Biochemist: Which surface does this 82-residue minibinder cover? Its target is a ricin B lectin domain-containing protein from Clavulina sp. PMI_390, possibly just one domain of it.

Target: MASFSFDTTYSLIDGATGTVVAVYDGLLYNELPHEEDADQQWLLEDAGNGLSHIRSGGNSSLYIDAGADSQTQMPCTDQKWPWRIVKYQSDPSCLIVLTPGETRCMNLLDGNSNQGAKIVTHTVLGGHNQAWIFKATP

Starting binder: MKRYRYKLDSGEWLLIEVDGSSVSQDKDDIDVEVTVNGDDLLLFIKEDGVTEAIIKLKNGLPSDDNKDVELLSEDDEDEDDQ

The two are predicted to dock like this:
């Protein structure tokens, strides 16, 4: 069963494609994994009430942000957005990263395996492009 | 109607009955919400209003690799009336 620890850094690996969440110019894209790249490193912090903040390893002032609306590319901003990270029982290696209202989740747009694709919020459909492996980084 | 069991972190089994978009369960302190998308179902397992797990049932079937979710029975509600 997948889990994570606070104050630990992770690569966030897309369950459909094996590409990872990266930040470039304040926006989230998928990329091929490079675990040494600080722009692919994400620190999980306790936000209270079962929620988490997801801080950039490359810029400690910035956090993964939900963005404006569904299917809008997610930015990395100075706003401490809370996320609810839950078990995905259909693939025990994965977690789903929900907004606090649970209406949207972190989603690789169209499951696109080519690097440079957008990471967006999307309504929860339970596809593997909405399921993420949290792999601890050294 | 399909009947499932889901193994909670406590080790107890939650019984879940799904009939189309309707769902019921056998424990007062746990809610189950269902979303239907074609032949797939998403079950949101909620404790005190907070989702703890999401189960995807592809064509009504749990993943073969997940021993915490089992399909127990299926009833065909079609009636052969005389």
């Amino acid at each position: 069963m997948a889990s994570f620890s606070f104050d630990t850094t992770y690569s966030l690996i897309d369950g459909a494609t094996g590409t990872v969440v990266a930040v470039y110019d304040g926006l989230l894209y998928n990329e091929l994994p490079h675990e040494e790249d600080a722009d692919q490193q994400w620190l999980l912090e306790d936000a209270g009430n079962g929620l988490s903040h997801i801080r950039s390893g490359g810029n400690s002032s910035l956090y993964i942000d939900a963005g404006a609306d569904s299917q809008t590319q997610m930015p990395c901003t100075d706003q401490k957005w809370p996320w609810r990270i839950v078990k995905y029982q259909s693939d025990p290696s994965c977690l789903i990263v929900l907004t606090p209202g649970e209406t949207r989740c972190m989603n690789l747009l169209d499951g696109n395996s080519n690097q440079g694709a957008k990471i967006v919020t999307h309504t929860v459909l339970g596809g593997h492009n909405q399921a993420w492996i949290f792999k601890a980084t050294p | 109607m399909k009947r499932y069991r889901y193994k909670l972190d406590s080790g107890e089994w939650l019984l879940i009955e799904v009939d189309g978009s309707s769902v019921s369960q056998d424990k007062d302190d746990i809610d189950v919400e269902v979303t239907v998308n074609g032949d797939d179902l998403l079950l949101f397992i909620k404790e005190d209003g907070v989702t703890e797990a999401i189960i995807k049932l592809k064509n009504g079937l749990p993943s073969d690799d997940n021993k915490d979710v089992e399909l127990l029975s299926e009833d065909d509600e079609d009636e052969d009336d005389q």

Structural biologist: It covers the target's strand residues Val86, Ile96 and Leu98, the charged Arg84, Lys87 and Glu102, and loops around Gln89 and Val124. Structures and outcomes alike are computed rather than measured, with each change in binding reflecting how a prediction rates that variant's interface. Each round is compared with the best design so far, the baseline.

Biochemist: What does K27I do in the first round?

Structural biologist: The binder's Lys27 sits in a loop, with no consistent target contact. Computed binding holds level, so the mutation is not kept. Isoleucine finds no lasting partner either.

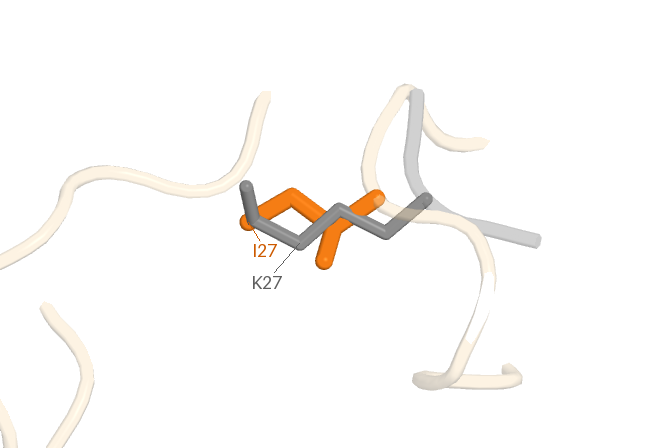
K27I, with the old side chain gray and the new one orange; target residues, blue in other close-ups, are too distant to appear. Each close-up shows one of several predicted models, with close polar atoms joined by dashes; the discussion ignores those that don't recur across predictions.

Biochemist: And L42I+I55Q?

Structural biologist: Leu42, on binder strand 5, rests against the target's Val124 and Leu125, while Ile55, on strand 6, meets target Gln89. Computed binding goes down. The binder can't be placed reliably, and this round can't separate the two mutations.

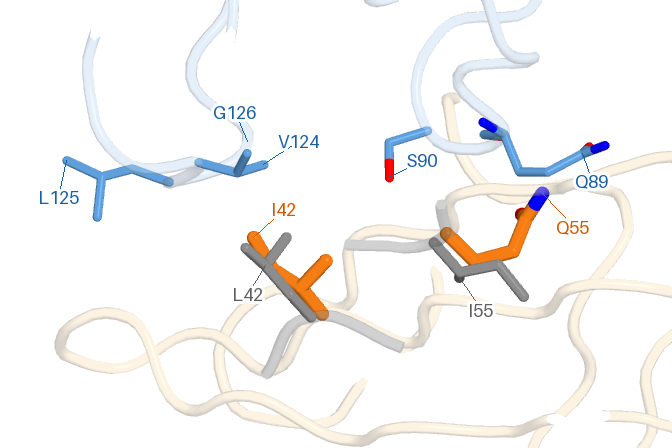
L42I+I55Q overlaid on the baseline pose, near target Gln89, Val124 and Leu125.

Biochemist: What about I54N?

Structural biologist: The binder's Ile54 nestles against target Val86, Ile96 and Leu98, and its backbone hydrogen-bonds with those of Lys87 and Gln89. With asparagine, computed binding drops. The pose becomes uncertain, probably because a polar amide suits that hydrophobic patch poorly.

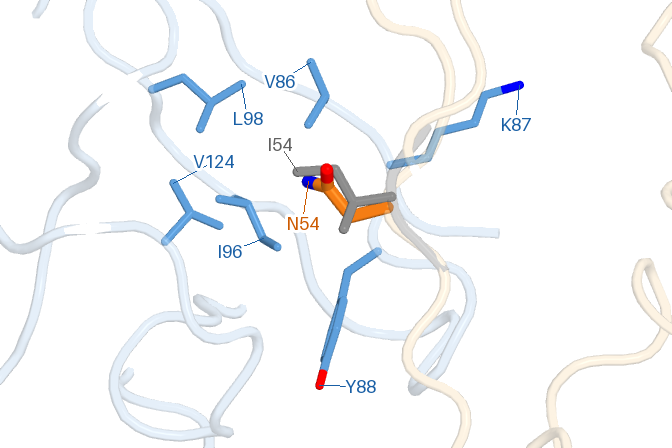
I54N overlaid on the baseline pose, beside target Val86, Ile96 and Leu98.

Biochemist: How does I54W+K56I fare?

Structural biologist: Besides Ile54, this replaces binder Lys56, which lies against target Gly126, hydrogen-bonds to its backbone, and uses its own backbone to bond with Ser90. Computed binding falls, with no dependable pose. Tryptophan may be too bulky for the patch, though either mutation could be responsible.

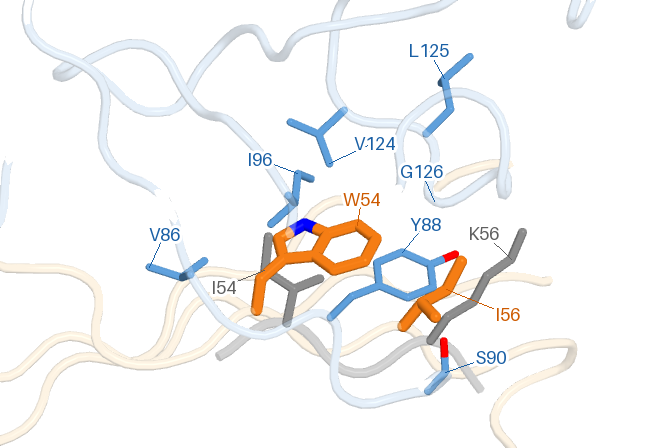
I54W+K56I with target Val86, Ser90, Ile96 and Gly126.

Biochemist: What happens with L42Q?

Structural biologist: This swaps the leucine touching target Val124 and Leu125, and computed binding goes down. The new contacts are unclear, but those nonpolar neighbours plausibly favor a hydrocarbon over an amide.

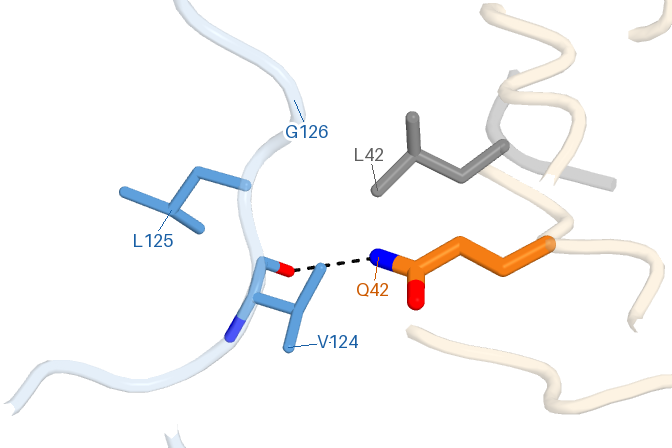
L42Q beside target Val124, Leu125 and Gly126.

Biochemist: And F44M+K46G?

Structural biologist: On binder strand 5, Phe44 leans on target Val124, and Lys46 forms a salt bridge with target Glu102. Computed binding declines, leaving the placement in doubt. Losing the ring or the charge could explain it, as could glycine loosening the strand.

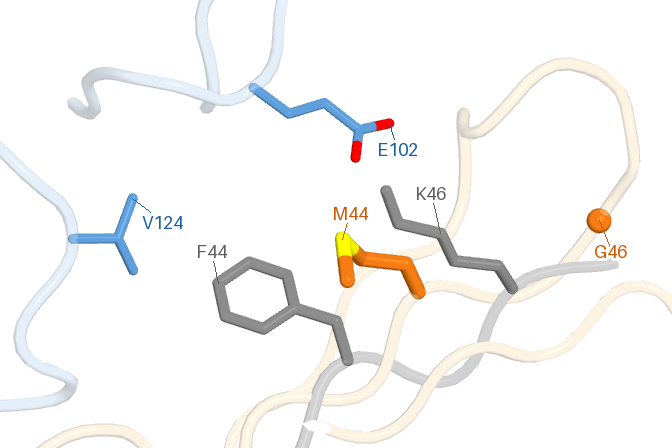
F44M+K46G overlaid on the baseline pose, with target Glu102 and Val124.

Biochemist: What does L42F give?

Structural biologist: Here too the leucine against target Val124 and Leu125 is replaced. Computed binding goes down, and no trustworthy pose emerges. Phenylalanine is also hydrophobic, so size or shape seems to matter.

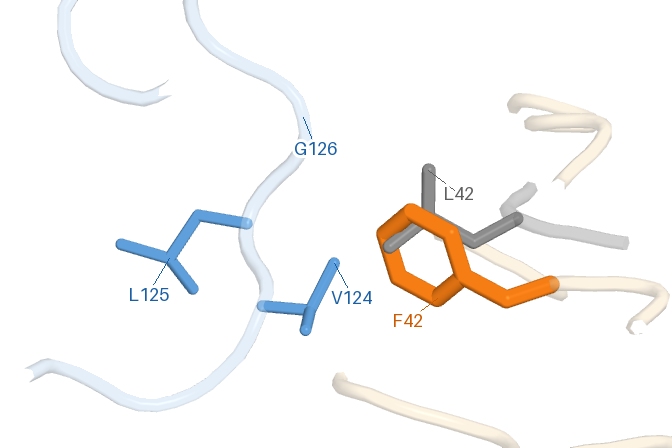
L42F next to target Val124, Leu125 and Gly126.

Biochemist: How about D9E?

Structural biologist: Asp9, in a binder loop, makes a salt bridge with target Lys87. Computed binding is essentially unchanged, and aspartate stays. Glutamate makes the same bridge, so its extra length apparently adds little.

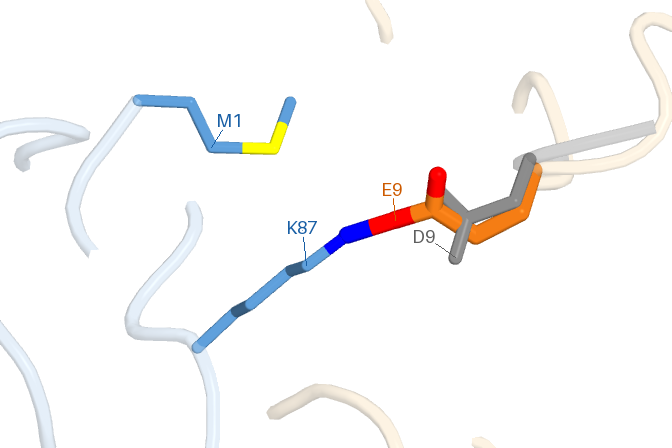
D9E with target Met1 and Lys87.

Biochemist: And K56Y+S63F?

Structural biologist: Binder Lys56 contacts target Ser90 and Gly126, and Ser63, in a binder loop, also touches Ser90. There is no real change in computed binding, so neither mutation is adopted. Tyrosine loses the hydrogen bond to Gly126 but retains the other contacts, and phenylalanine still meets Ser90. Both sites appear to have room for rings.

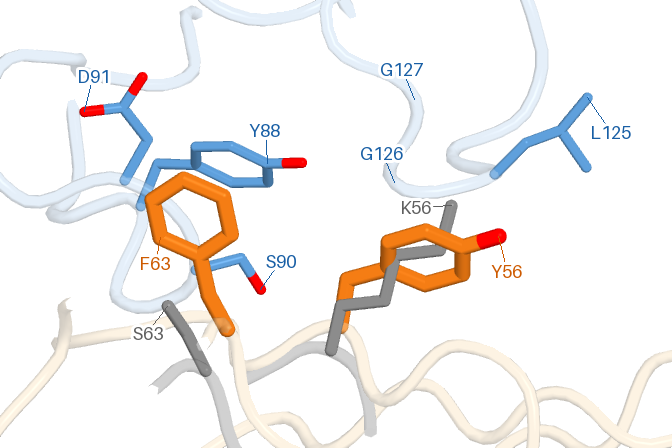
K56Y+S63F near target Tyr88, Ser90 and Gly126.

Biochemist: What does I55Q do alone?

Structural biologist: It replaces the isoleucine lying against target Gln89, and computed binding goes down. No firm pose remains; perhaps the branched, nonpolar side chain steadies the strand that pairs with the target. This mutation could account for the L42I+I55Q result, leaving the effect of L42I unknown.

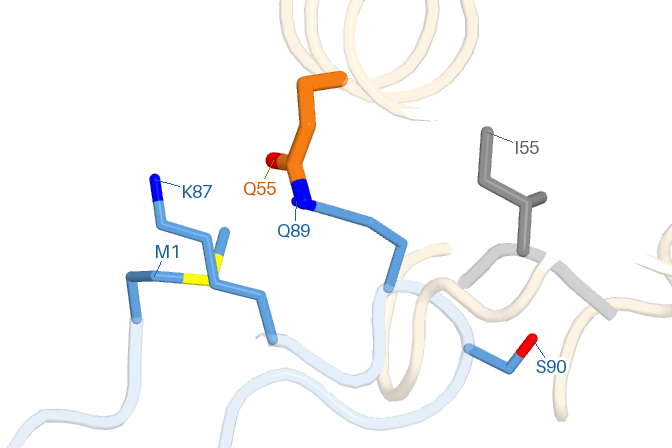
I55Q overlaid on the baseline pose, near target Lys87, Gln89 and Ser90.

Biochemist: What about S63P?

Structural biologist: The binder's serine touches target Ser90. With proline, computed binding goes up sharply, making this the new baseline. Pro63 contacts both Gln89 and Ser90. Binder Lys56 trades its two hydrogen bonds for one to the backbone of target Leu125, and binder Thr51 loses its backbone bond to target Glu102. Broader packing and a stiffer loop may outweigh those losses.

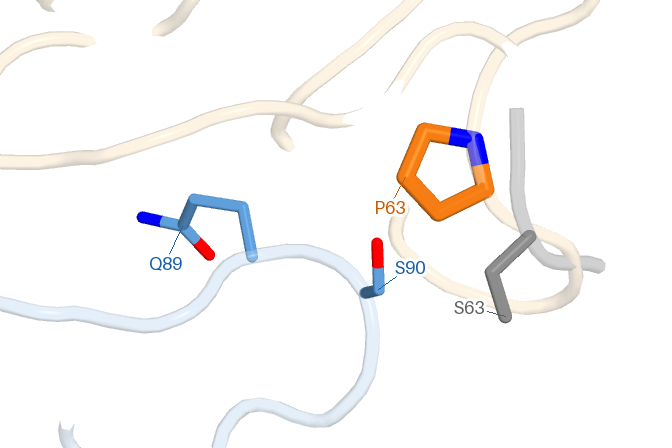
S63P beside target Gln89 and Ser90.

Biochemist: And V50S?

Structural biologist: Val50, on binder strand 6, sits against target Arg84. Computed binding falls steeply, and the pose is unreliable. Serine may be too small to cover the nonpolar stem of the arginine.

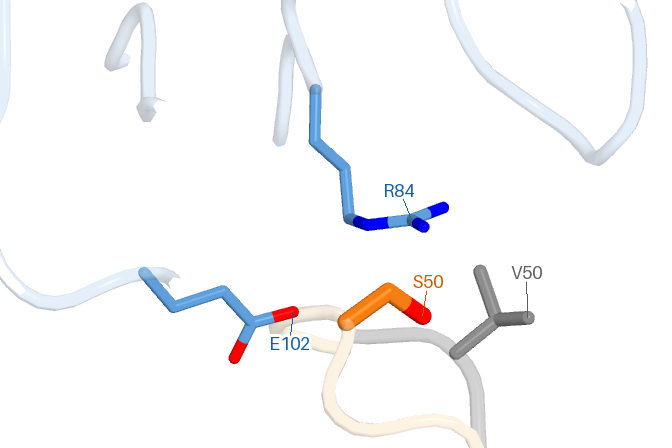
V50S overlaid on the baseline pose, with target Arg84 and Glu102.

Biochemist: How does L42V compare?

Structural biologist: The leucine spans target Val124 and Leu125. Computed binding stays about level, so the baseline stands. Valine reaches only Leu125, the binder's Thr51 and Lys56 regain their backbone bonds, and contacts from binder Lys56 to Leu125 and binder Pro63 to target Gln89 disappear. A smaller aliphatic residue seems tolerable here.

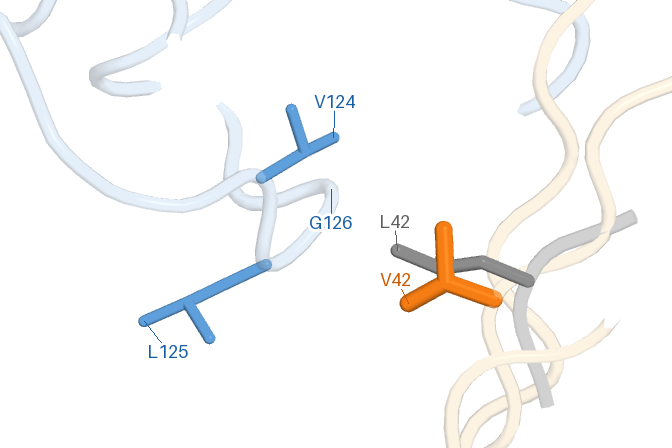
L42V with target Val124, Leu125 and Gly126.

Biochemist: What happens with K56P?

Structural biologist: In the baseline, this lysine touches target Gly126 and hydrogen-bonds to the backbone of Leu125. Computed binding goes up, and the mutation is carried forward with S63P. Proline fits against target Tyr88, Ser90 and Gly126, while binder Thr51 recovers its backbone bond to Glu102. The ring's packing and rigidity probably repay the lost hydrogen bond.

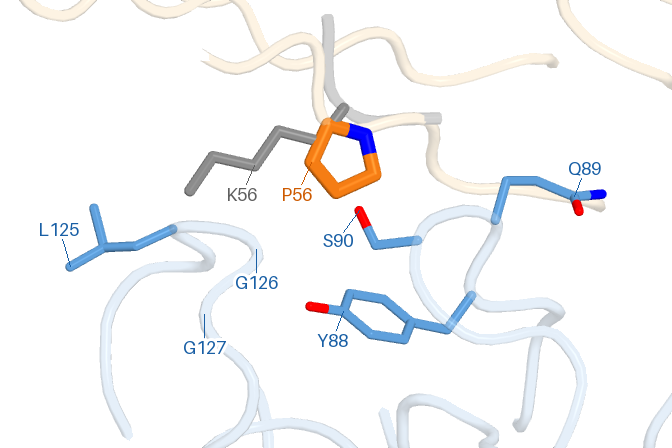
K56P among target Tyr88, Ser90, Leu125 and Gly126.

Biochemist: And L42W+I54T?

Structural biologist: Binder Leu42 covers target Val124 and Leu125, and binder Ile54 covers the patch around Val86. Computed binding goes far down, with no credible placement. Tryptophan may crowd one site and threonine underfill the other, but their shares are unknown.

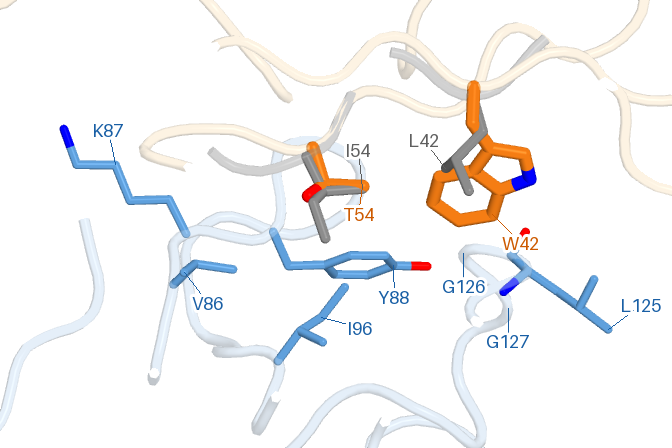
L42W+I54T overlaid on the baseline pose, near target Val86, Ile96 and Leu125.

Biochemist: What does Y4F+V50E do?

Structural biologist: Tyr4, on binder strand 1, has no persistent target contact, while Val50 meets target Arg84. Computed binding rises, and both mutations join the baseline. Glu50 still lies along Arg84 and adds a salt bridge, whereas Phe4 gains no contact. Binder Thr51 picks up target Val86 but loses its backbone bond to Glu102, and binder Pro56 leaves Gly126. The charge pair is the likelier cause, though neither mutation is tested alone.

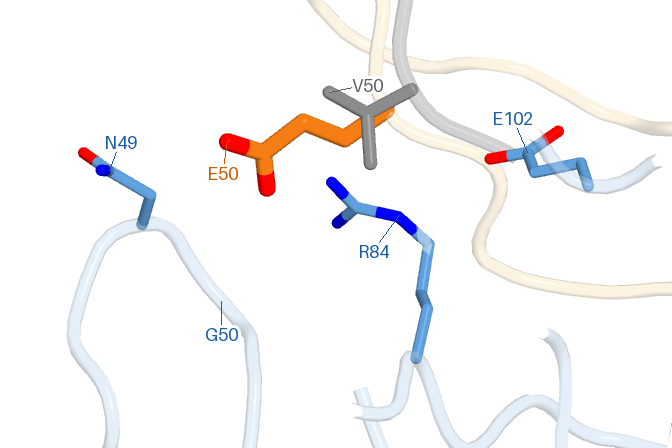
V50E with target Asn49, Gly50, Arg84 and Glu102.

Biochemist: How about I55Y?

Structural biologist: This isoleucine rests on target Gln89. Tyrosine sends computed binding down a long way, and the pose is too uncertain to read. Together with I55Q, that suggests a preference for a compact, nonpolar side chain.

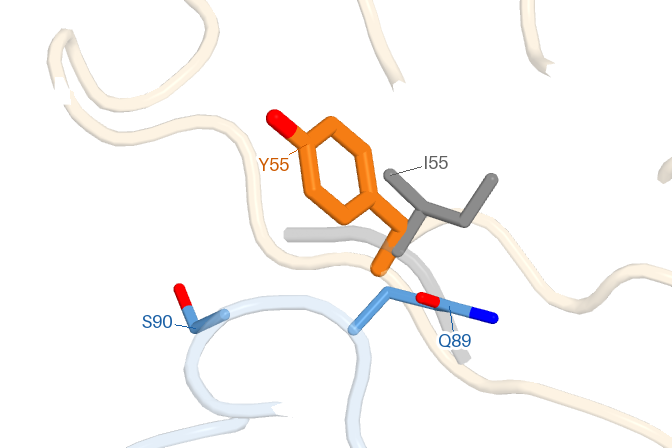
I55Y beside target Gln89 and Ser90.

Biochemist: And P56Y+P63D?

Structural biologist: Binder Pro56 touches target Tyr88 and Ser90, and binder Pro63 touches Gln89 and Ser90. Computed binding drops heavily, so both prolines stay. Tyr56 meets target Gly126 and bonds to Ser90 through its backbone, but Asp63 holds no steady contact, and binder Asn66 loses its packing against target Pro92. Since Tyr56 is tolerated in K56Y+S63F, position 63 is the stronger suspect, although losing either proline may contribute.

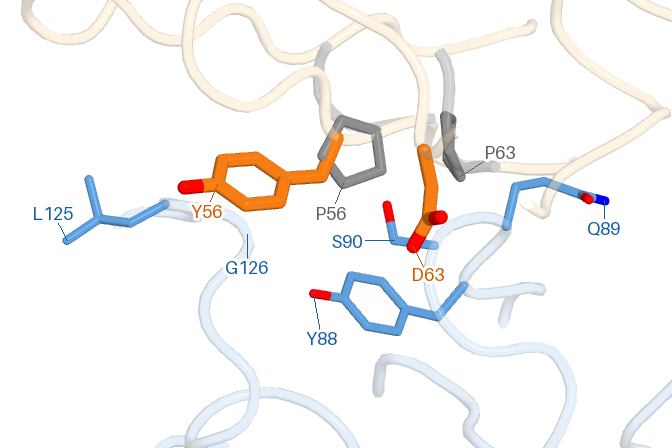
P56Y+P63D near target Tyr88, Gln89, Ser90 and Gly126.

Biochemist: Which design comes out best overall?

Structural biologist: The one carrying Y4F+V50E+K56P+S63P. Its computed binding is far above that of the start, and its interface is predicted with confidence.

Final binder: MKRFRYKLDSGEWLLIEVDGSSVSQDKDDIDVEVTVNGDDLLLFIKEDGETEAIIPLKNGLPPDDNKDVELLSEDDEDEDDQ

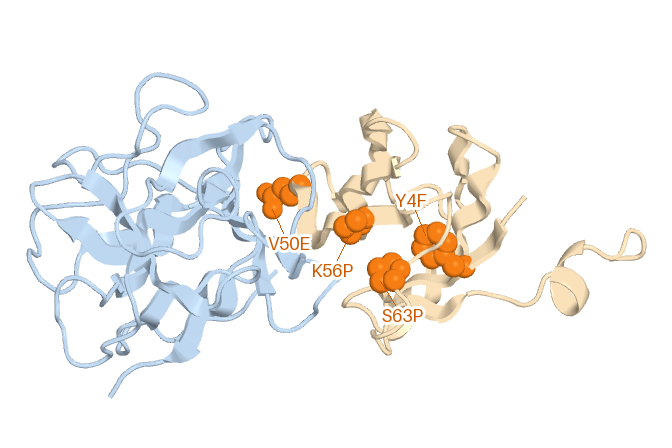
The final complex, with the target pale blue, the binder pale orange and side chains that differ from the start as orange spheres.

Biochemist: So what does this target want from a binder?

Structural biologist: The predictions favor a strand that pairs, through the backbones of binder Glu52 and Ile54, with target Lys87 and Gln89. They favor moderately sized aliphatic side chains on the binder: Ile54 over target Val86, Ile96 and Leu98, Ile55 against Gln89, and leucine or valine at 42 beside Leu125. Prolines at binder positions 56 and 63 suit the target stretch from Tyr88 to Ser90.

Around that core, the best model matches charges, pairing binder Asp9, Lys46 and Glu50 with target Lys87, Glu102 and Arg84, respectively. It also keeps binder Phe44 on target Val124, and hydrogen bonds from binder Tyr6 and Asn66 to target Gln89. On the binder, the predictions argue against glutamine or aromatic rings at 42 and 55, asparagine at 54, serine at 50, and giving up the two prolines.